Client: The target is an acylphosphatase from a candidate division Zixibacteria bacterium: MSSVGAELKIEGFVQGVGYRYFCLNRARNLGLKGWVKNNPDSSVSVLAEGDRGAIESLIAELKAGPSSAVINNVTIKWLKISGQFSDFKVTF

The starting antibody Fv, numbered sequentially along each chain, is: VH: QVQLQESGPGLVKPSETLSLTCTVSGGFDSDYVWSWIRQPPGKGLEWIGYILYSGKTNYNPSLKSRVTISVDTSKKQFSLKLSSVTAADTAVYYCARTDDGLLGGALDIWGQGTMVTVSS VL: QSALTQPASVSGSPGQSITISCTGTSSDVRNFEYVSWYQQHPGKAPKFMIYDVSKRPSGVSNRFSGSKSGNTASLTISGLQAEDEADYYCSSLLSGGTIAFGGGTKLTVL

The predicted pose of the binder on its target:
């Protein structure tokens, strides 16, 4: 198992549509740690840490999103795991 | 602890613009979505639209051509304007908070509502 | 709104369980992920009762439960009491991020 981190930026119609709630539930079900937040520019940012395969599964689900959302782009930056997070949260 | 309060005229003449303000006490940040809902007397709830902290809006398609929702983050207020009103727009108007981050878009906090009558 | 359909009325006797349905159109099946329920007594604002199909916010009696099967969500009230007499609305996000309410169901406690 290889533990890593990833920062994601999701662009589209992704605020007000339950996207962060979708992310929270999927990330927790996958055993990932980190956070999801709304950005002032109407995008959503995610930091996820854990198993690389689990993060890849999360990314695939986030590209689809809930049916209420429209995803135009997902930017991925892979990182070394920090180990700072004990849970996955909606944050600011 | 968060409270929402609608304010504005209770009587509007036909063809004029209905204008309401919702004042938020407590948290007013990018975590929440701010909605307007109306209920004609004896009828059901109708969602009008919402506004994000950023000012981005989404509207009920049946009302979209007549609706403008705006936000003033410094005053912790968001507003509804509904143009060209008729008697069909007579309703109780509610503002509400939508939490799409933790509650999946549920409307968890509601104002008391304000009656607006459209009459000559 | 025609996007979500509820029966106009239901009735039950004190102590019984009753169920109120909320059915999405066929286009709404994919949008039926985040159903919420609201209780409204006459002259009052709606009260938040259920979110995400089956979850109860703090302070809501465990007599209220929610479920979903296919494109139909259900609110079940067990141990029916006189104070449960009210109008009940379901709600969901639709494609495009708009919000719909069902037409409402009047619950009468006989």
């Amino acid at each position: 198992m290889s533990s890593v981190g990833a920062e994601l930026k999701i662009e589209g119609f992704v605020q007000g549509v339950g996207y962060r709630y979708f992310c929270l539930n999927r990330a927790r079900n996958l055993g990932l740690k980190g956070w999801v937040k709304n950005n002032p520019d109407s995008s959503v940012s995610v930091l996820a840490e854990g198993d690389r395969g689990a993060i890849e599964s999360l990314i695939a689900e986030l590209k689809a999103g809930p049916s209420s959302a429209v995803i135009n782009n997902v930017t991925i930056k892979w990182l070394k795991i920090s180990g700072q997070f004990s849970d996955f949260k909606v944050t600011f | 602890q968060v409270q929402l309060q609608e304010s504005g005229p209770g009587l509007v003449k036909p063809s004029e613009t209905l204008s309401l303000t919702c004042t938020v006490s407590g948290g007013f940040d990018s975590d929440y979505v701010w909605s307007w809902i109306r209920q004609p007397p004896g009828k059901g709830l109708e969602w009008i639209g919402y506004i994000l902290y950023s000012g981005k809006t989404n509207y009920n398609p049946s009302l979209k051509s007549r609706v403008t929702i705006s936000v003033d983050t410094s005053k912790k207020q968001f507003s509804l304007k509904l143009s060209s009103v008729t008697a069909a727009d007579t309703a109780v108007y509610y503002c509400a908070r939508t939490d799409d981050g933790l509650l999946g878009g549920a409307l968890d906090i509601w104002g008391q509502g304000t009656m607006v009558t459209v009459s000559s | 709104q025609s996007a979500l359909t509820q029966p106009a009325s239901v009735s039950g006797s004190p102590g019984q369980s009753i169920t109120i349905s909320c059915t999405g159109t066929s286009s709404d099946v994919r949008n039926f992920e985040y159903v919420s329920w609201y209780q409204q007594h006459p002259g009052k604002a709606p009260k938040f009762m259920i979110y995400d199909v089956s979850k109860r916010p703090s302070g809501v009696s465990n007599r209220f439960s929610g479920s979903k099967s296919g494109n139909t969500a259900s609110l079940t009230i067990s141990g029916l009491q006189a104070e449960d007499e009210a109008d009940y609305y379901c709600s969901s996000l639709l494609s495009g991020g708009t919000i719909a309410f069902g037409g409402g169901t009047k619950l009468t406690v006989l």

Consultant: All structures and binding effects here are computed, and only experiments could confirm them.

Client: With serine in place of VL Asn31, how well does the antibody bind?

Consultant: Probably about as well as before. In CDR-L1, the asparagine has no stable contact, while the serine makes a backbone hydrogen bond to target Ser67. VL Glu33 also gains a salt bridge with target Arg26, but these additions bring no clear benefit, so the starting design stays.

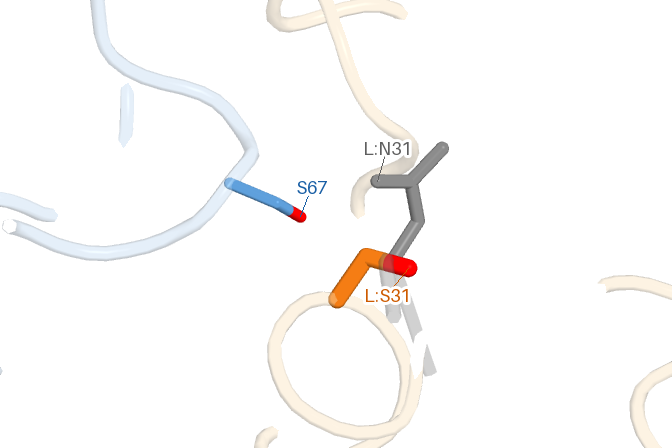
Serine in place of VL Asn31 beside target Ser67, with the old side chain gray, the new one orange and the target blue. Each close-up shows one of several predicted models, with close polar atoms joined by dashes; some don't hold up in repeat predictions, and the text doesn't count them.

Client: Does phenylalanine in place of VL Leu93 leave binding unchanged?

Consultant: No, predicted binding goes up. This CDR-L3 leucine rests against target Val17, whereas phenylalanine also reaches Gly16 and Ser68, and VL Glu33 gains a hydrogen bond to target Ser67. The broader ring plausibly spans the two target loops better. This becomes the best design so far.

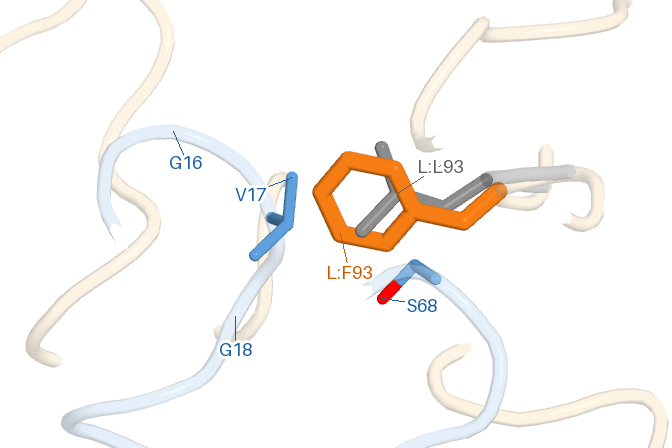
Phenylalanine in place of VL Leu93, with target Gly16, Val17, Gly18 and Ser68.

Client: Where does a mutant with threonine in place of VH Asp100 and aspartate in place of VH Gly101 stand against that design?

Consultant: Far behind in predicted binding. In CDR-H3, VH Asp100 hydrogen-bonds to the backbone of target Gly16, Val17 and Gly18 and forms a salt bridge with Arg20. Threonine keeps only packing against target Gly16. The new aspartate pairs with target Arg20, which the glycine only brushed, suggesting that a nearby charge cannot replace a carboxylate seated against the loop backbone. Both swaps are dropped.

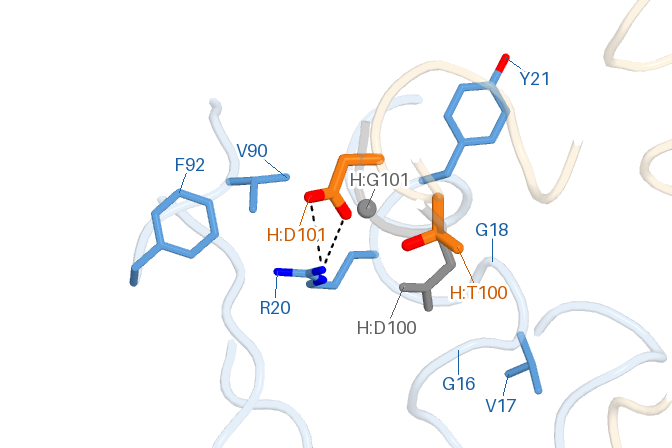
Threonine and aspartate in place of VH Asp100 and Gly101, with target Gly16, Val17, Gly18 and Arg20.

Client: Would you estimate that leucine in place of VH Val33 strengthens, weakens or preserves binding?

Consultant: It weakens it greatly, by this estimate. The CDR-H1 valine grazes target Gly16, and leucine packs against it. However, VH Tyr50 and Asn58 lose target Phe13, and VH Ser54 loses its hydrogen bond to target Ser42. The extra bulk may displace CDR-H2, and valine stays.

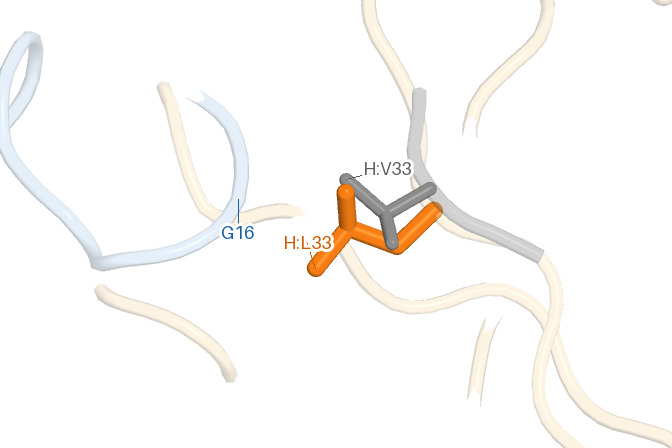
Leucine in place of VH Val33, with target Gly16.

Client: How well does it bind with tryptophan in place of VH Leu52 and leucine in place of VL Phe93?

Consultant: Probably far less well, so neither is kept. Beforehand, VH Leu52 in CDR-H2 lies against target Gln15, and VL Phe93 against target Gly16, Val17 and Ser68. The mutant cannot be placed reliably on the target, so contacts cannot explain the result. It undoes an earlier gain, leaving tryptophan's own effect unknown.

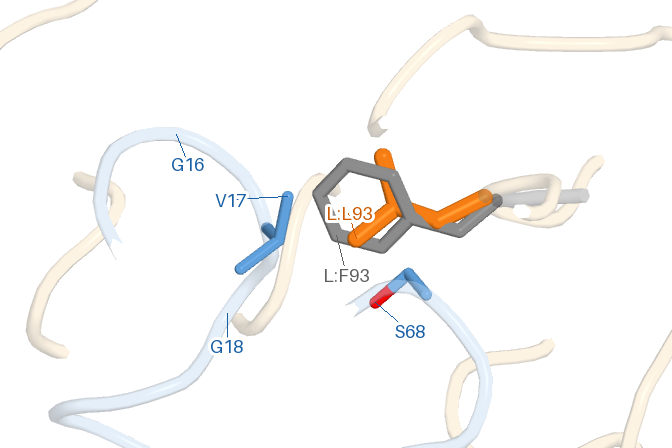
Leucine in place of VL Phe93, with target Gly16, Val17, Gly18 and Ser68.

Client: Is binding unchanged with valine in place of VL Tyr34 and tyrosine in place of VL Leu94?

Consultant: No, modelled binding goes down, and both are set aside. Valine loses the packing of VL Tyr34 against target Tyr21, while either residue at VL position 94 only skims target Ser68. Losing the contact between aromatic rings seems the likelier cause, though the swaps are not separated.

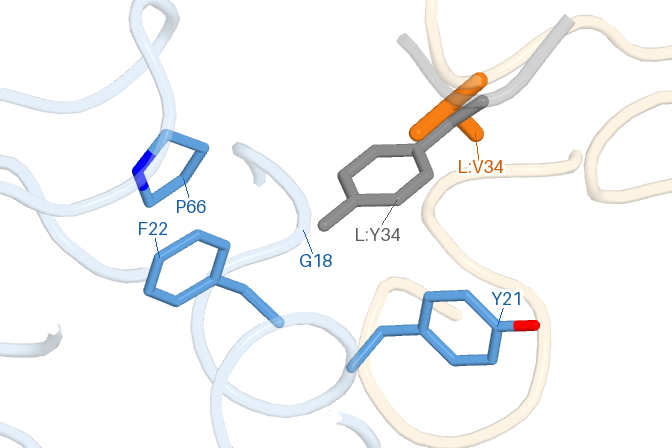
Valine in place of VL Tyr34, with target Gly18, Tyr21, Phe22 and Pro66.

Client: Where do glycine in place of VH Ser30 and lysine in place of VH Tyr50 put the antibody?

Consultant: Ahead of the best design so far in predicted binding, so both carry forward. Glycine gives up a backbone hydrogen bond to target Asn38. Lysine keeps tyrosine's hydrogen bond to the target Gly16 backbone, a role its amino group suits, but loses the ring's packing there and on target Phe13. Meanwhile, VH Asp31 settles against target Asn38, and VH Tyr32 and Leu102 against target Phe92. The loops may fit better, but neither swap can take sole credit.

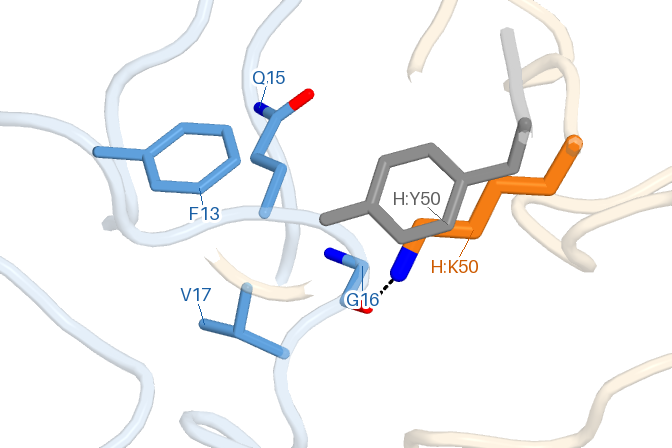
Lysine in place of VH Tyr50, with target Phe13, Gln15, Gly16 and Val17.

Client: What is your estimate for isoleucine in place of VH Gly30, glutamate in place of VH Gly101 and methionine in place of VL Lys55?

Consultant: They sharply weaken computed binding and are discarded. Isoleucine adds contacts with target Asn38, Asn39 and Pro40, and glutamate with Val90 and Phe92. Yet target Tyr21 loses its hydrogen bonds with both the VH Gly101 backbone and VL Lys55. Added packing apparently fails to repay the lost polar contacts.

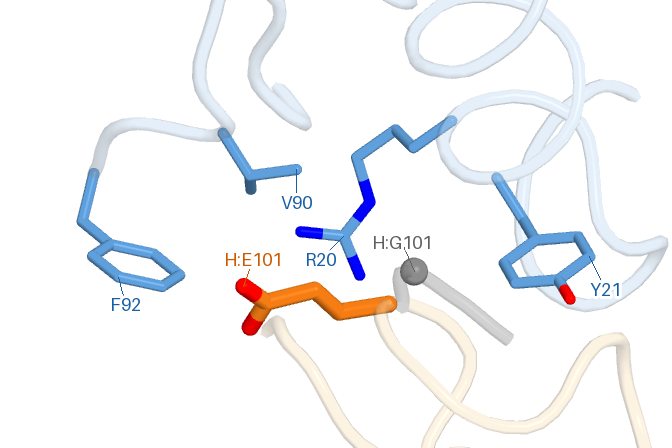
Glutamate in place of VH Gly101, with target Arg20, Tyr21, Val90 and Phe92.

Client: How well does it bind with tyrosine in place of VH Lys50, lysine in place of VL Glu33 and arginine in place of VL Gly97?

Consultant: Probably much less well, so none stays. Tyrosine regains target Phe13, and arginine packs against target Phe13 and Val17, which glycine hardly reached. But VL Glu33's hydrogen bonds to target Ser67 and packing on Pro66 disappear, as does VH Gly101's bond to target Tyr21. Added positive charge may also suit this arginine-bearing surface poorly.

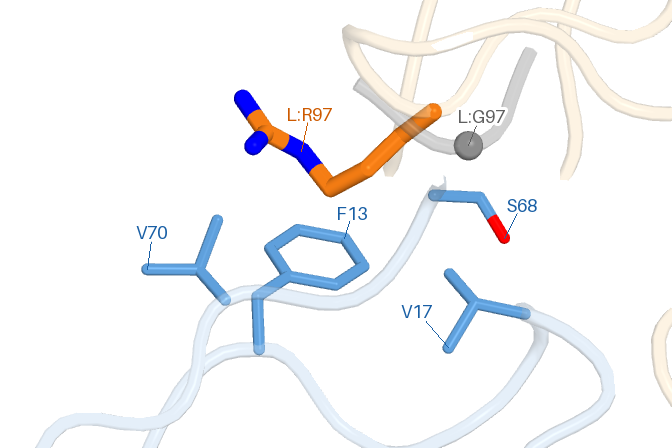
Arginine in place of VL Gly97, with target Phe13, Val17, Ser68 and Val70.

Client: Do phenylalanine in place of VL Tyr34, proline in place of VL Asp52 and lysine in place of VL Ser95 leave binding unchanged?

Consultant: No, predicted binding rises, and all three join the best design so far. Phenylalanine retains packing on target Tyr21 and Pro66 and adds Gly18. In CDR-L2, proline replaces aspartate's packing and hydrogen bond to target Tyr21 with a backbone hydrogen bond. Lysine only grazes target Ser67 and Ser68, where serine had no lasting contact. VH Asp31 also gains a salt bridge with target Arg20. Less polar surroundings may suit the target Tyr21 ring, though the gain belongs to the set.

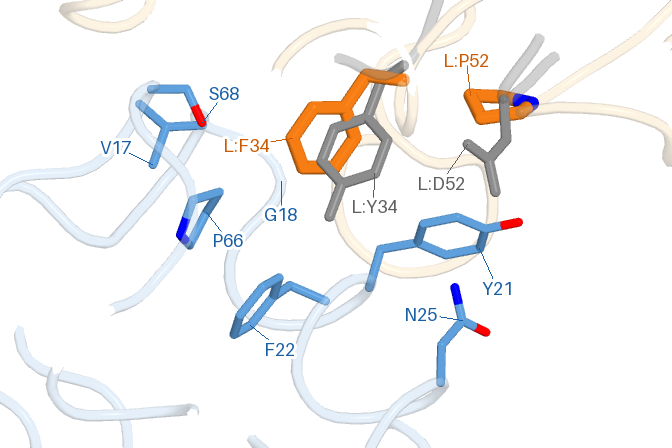
Phenylalanine and proline in place of VL Tyr34 and Asp52, with target Gly18, Tyr21 and Pro66.

Client: Where does the mutant with tyrosine in place of VH Lys50, lysine in place of VL Glu33 and leucine in place of VL Phe93 stand?

Consultant: Behind in predicted binding, so it is not adopted. Tyrosine preserves the bond to target Gly16, but lysine loses glutamate's salt bridge with target Arg26 and its packing on Phe22. Leucine holds target Val17 while releasing Gly18 and Ser68. Both the reversed charge and the smaller side chain could contribute.

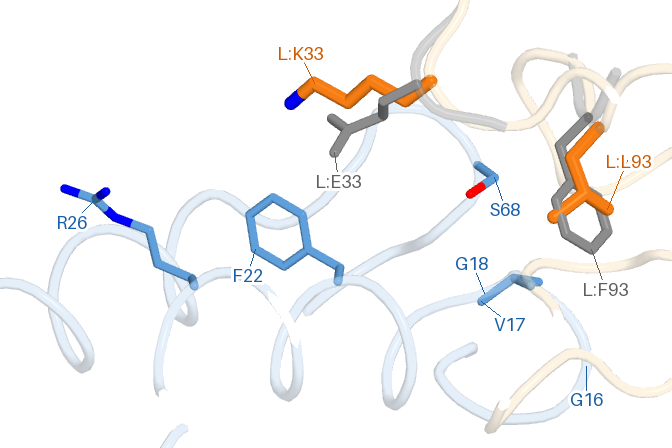
Leucine and lysine in place of VL Phe93 and Glu33, with target Val17, Gly18, Phe22, Arg26 and Ser68.

Client: Would arginine in place of both VH Gly101 and VL Gly96 strengthen, weaken or preserve binding?

Consultant: Weaken it greatly, by this estimate, so the glycines remain. VH Arg101 packs against target Val90 and Phe92, beyond glycine's light touch, but VH Asp100 loses its packing on target Gly18. VL Arg96 loses glycine's backbone hydrogen bond to target Ser67. Long side chains may keep these loops from sitting close.

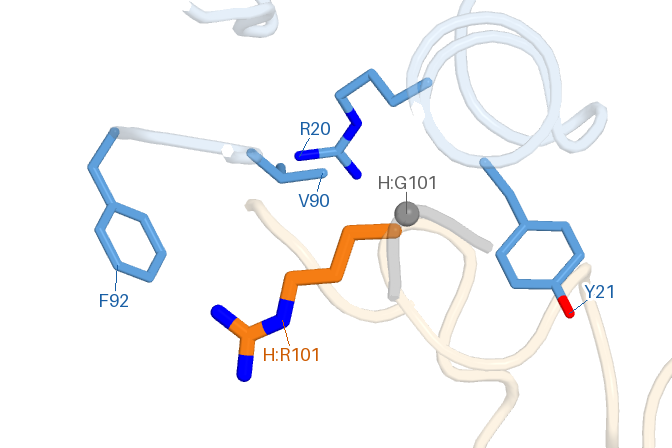
Arginine in place of VH Gly101, with target Arg20, Tyr21, Val90 and Phe92.

Client: How well does it bind with glutamine in place of VH Gly101 and leucine in place of both VH Gly104 and VL Phe93?

Consultant: Probably far less well, and nothing carries forward. Where the glycines made only glancing contact, VH Gln101 packs against target Arg20, Val90 and Phe92, and VH Leu104 against target Gly18 and Tyr21. However, target Gly18 loses its hydrogen bond with VH Asp100 and its packing with VL position 93. Crowding around CDR-H3 is one possible reason.

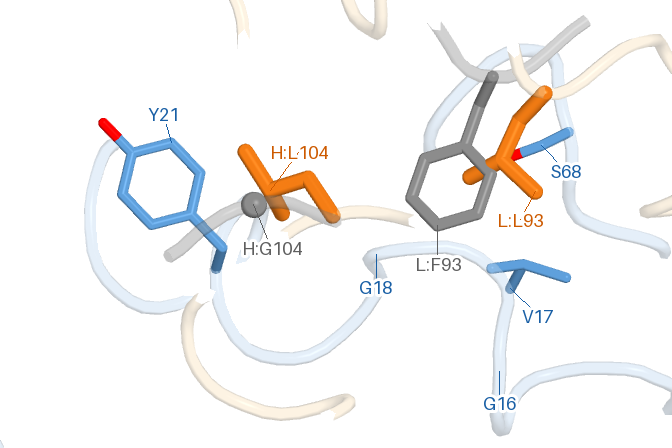
Leucine in place of VL Phe93 and VH Gly104, with target Val17, Gly18, Tyr21 and Ser68.

Client: Is binding unchanged with asparagine in place of VH Gly30 and aspartate in place of VL Pro52?

Consultant: No, it is expected to fall, so both are dropped. Asparagine adds a backbone hydrogen bond to target Asn38, and aspartate trades proline's backbone bond for its earlier contacts with target Tyr21. Elsewhere, VH Leu52 loses target Gly16, VH Lys56 loses target Ser42, and VL Glu33 loses target Phe22. Those losses may matter, since the local contacts do not explain the decline.

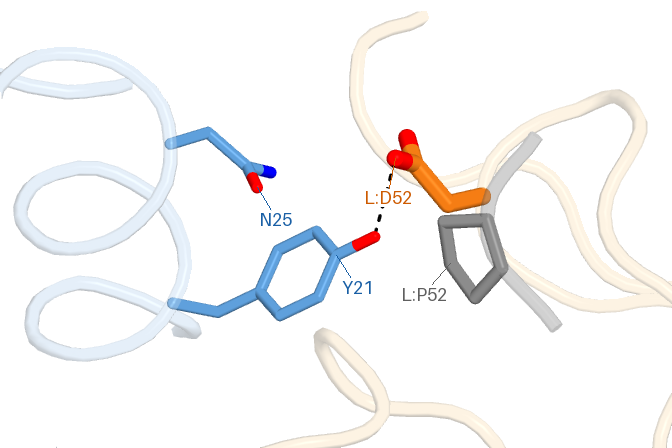
Aspartate in place of VL Pro52, with target Tyr21 and Asn25.

Client: Where do serine in place of VH Lys50 and leucine in place of VH Gly104 leave the antibody?

Consultant: Far behind the best design so far in modelled binding, so neither is kept. Serine seems too short for lysine's hydrogen bond to target Gly16. Leucine presses against target Tyr21, which glycine only brushed, while VH Asp100 loses packing on target Gly18. Either swap could disturb the fit against that loop.

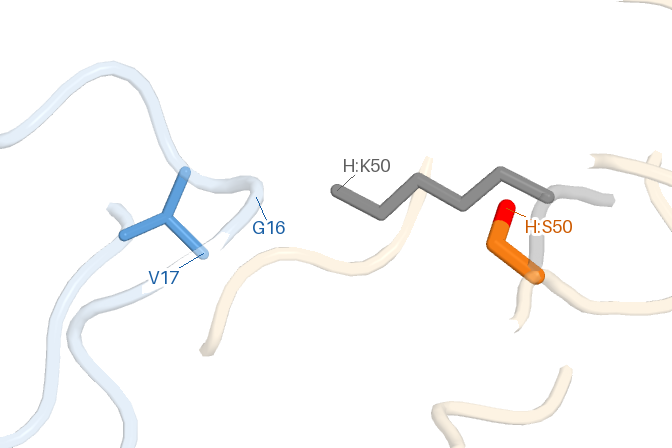
Serine in place of VH Lys50, with target Gly16 and Val17.

Client: Which design is best overall?

Consultant: The one carrying VH Gly30 and Lys50 with VL Phe34, Pro52, Phe93 and Lys95. It is predicted to bind far better than the start, with a confidently modelled interface: VH: QVQLQESGPGLVKPSETLSLTCTVSGGFDGDYVWSWIRQPPGKGLEWIGKILYSGKTNYNPSLKSRVTISVDTSKKQFSLKLSSVTAADTAVYYCARTDDGLLGGALDIWGQGTMVTVSS VL: QSALTQPASVSGSPGQSITISCTGTSSDVRNFEFVSWYQQHPGKAPKFMIYPVSKRPSGVSNRFSGSKSGNTASLTISGLQAEDEADYYCSSFLKGGTIAFGGGTKLTVL

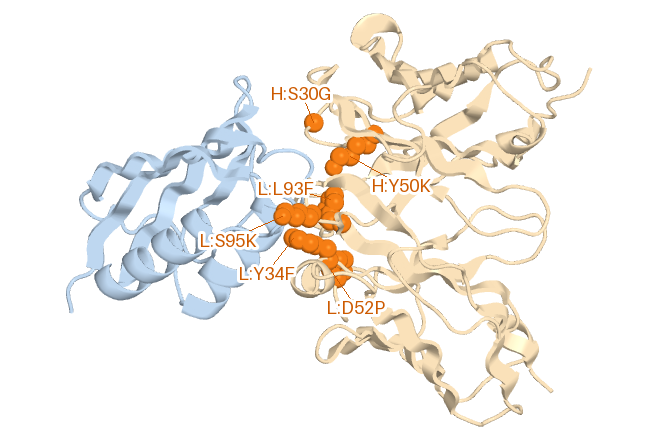
The final complex, with the target pale blue, the binder pale orange and side chains that differ from the start as orange spheres.

Client: What does this target want from a binder?

Consultant: The predictions favor polar partners for the backbone of target Gly16 to Gly18, namely a carboxylate at VH position 100 and a long hydrogen-bond donor at VH position 50. They also favor acids facing arginines, with VH Asp31 and Asp100 at target Arg20 and VL Glu33 at target Arg26.

Aromatic rings supply packing: VL Phe34 lies against target Tyr21 and Pro66, and VL Phe93, the only gain isolated to one swap, against target Val17, Gly18 and Ser68. VL Pro52 and Lys55 hydrogen-bond to target Tyr21.

The predictions argue against shrinking those rings, reversing VL Glu33's charge or enlarging VH Val33. They also favor keeping glycine at VH positions 101 and 104 and VL positions 96 and 97, although that evidence comes from combined swaps. Above all, they disfavor extra packing that loosens VH Asp100's hold on the target loop.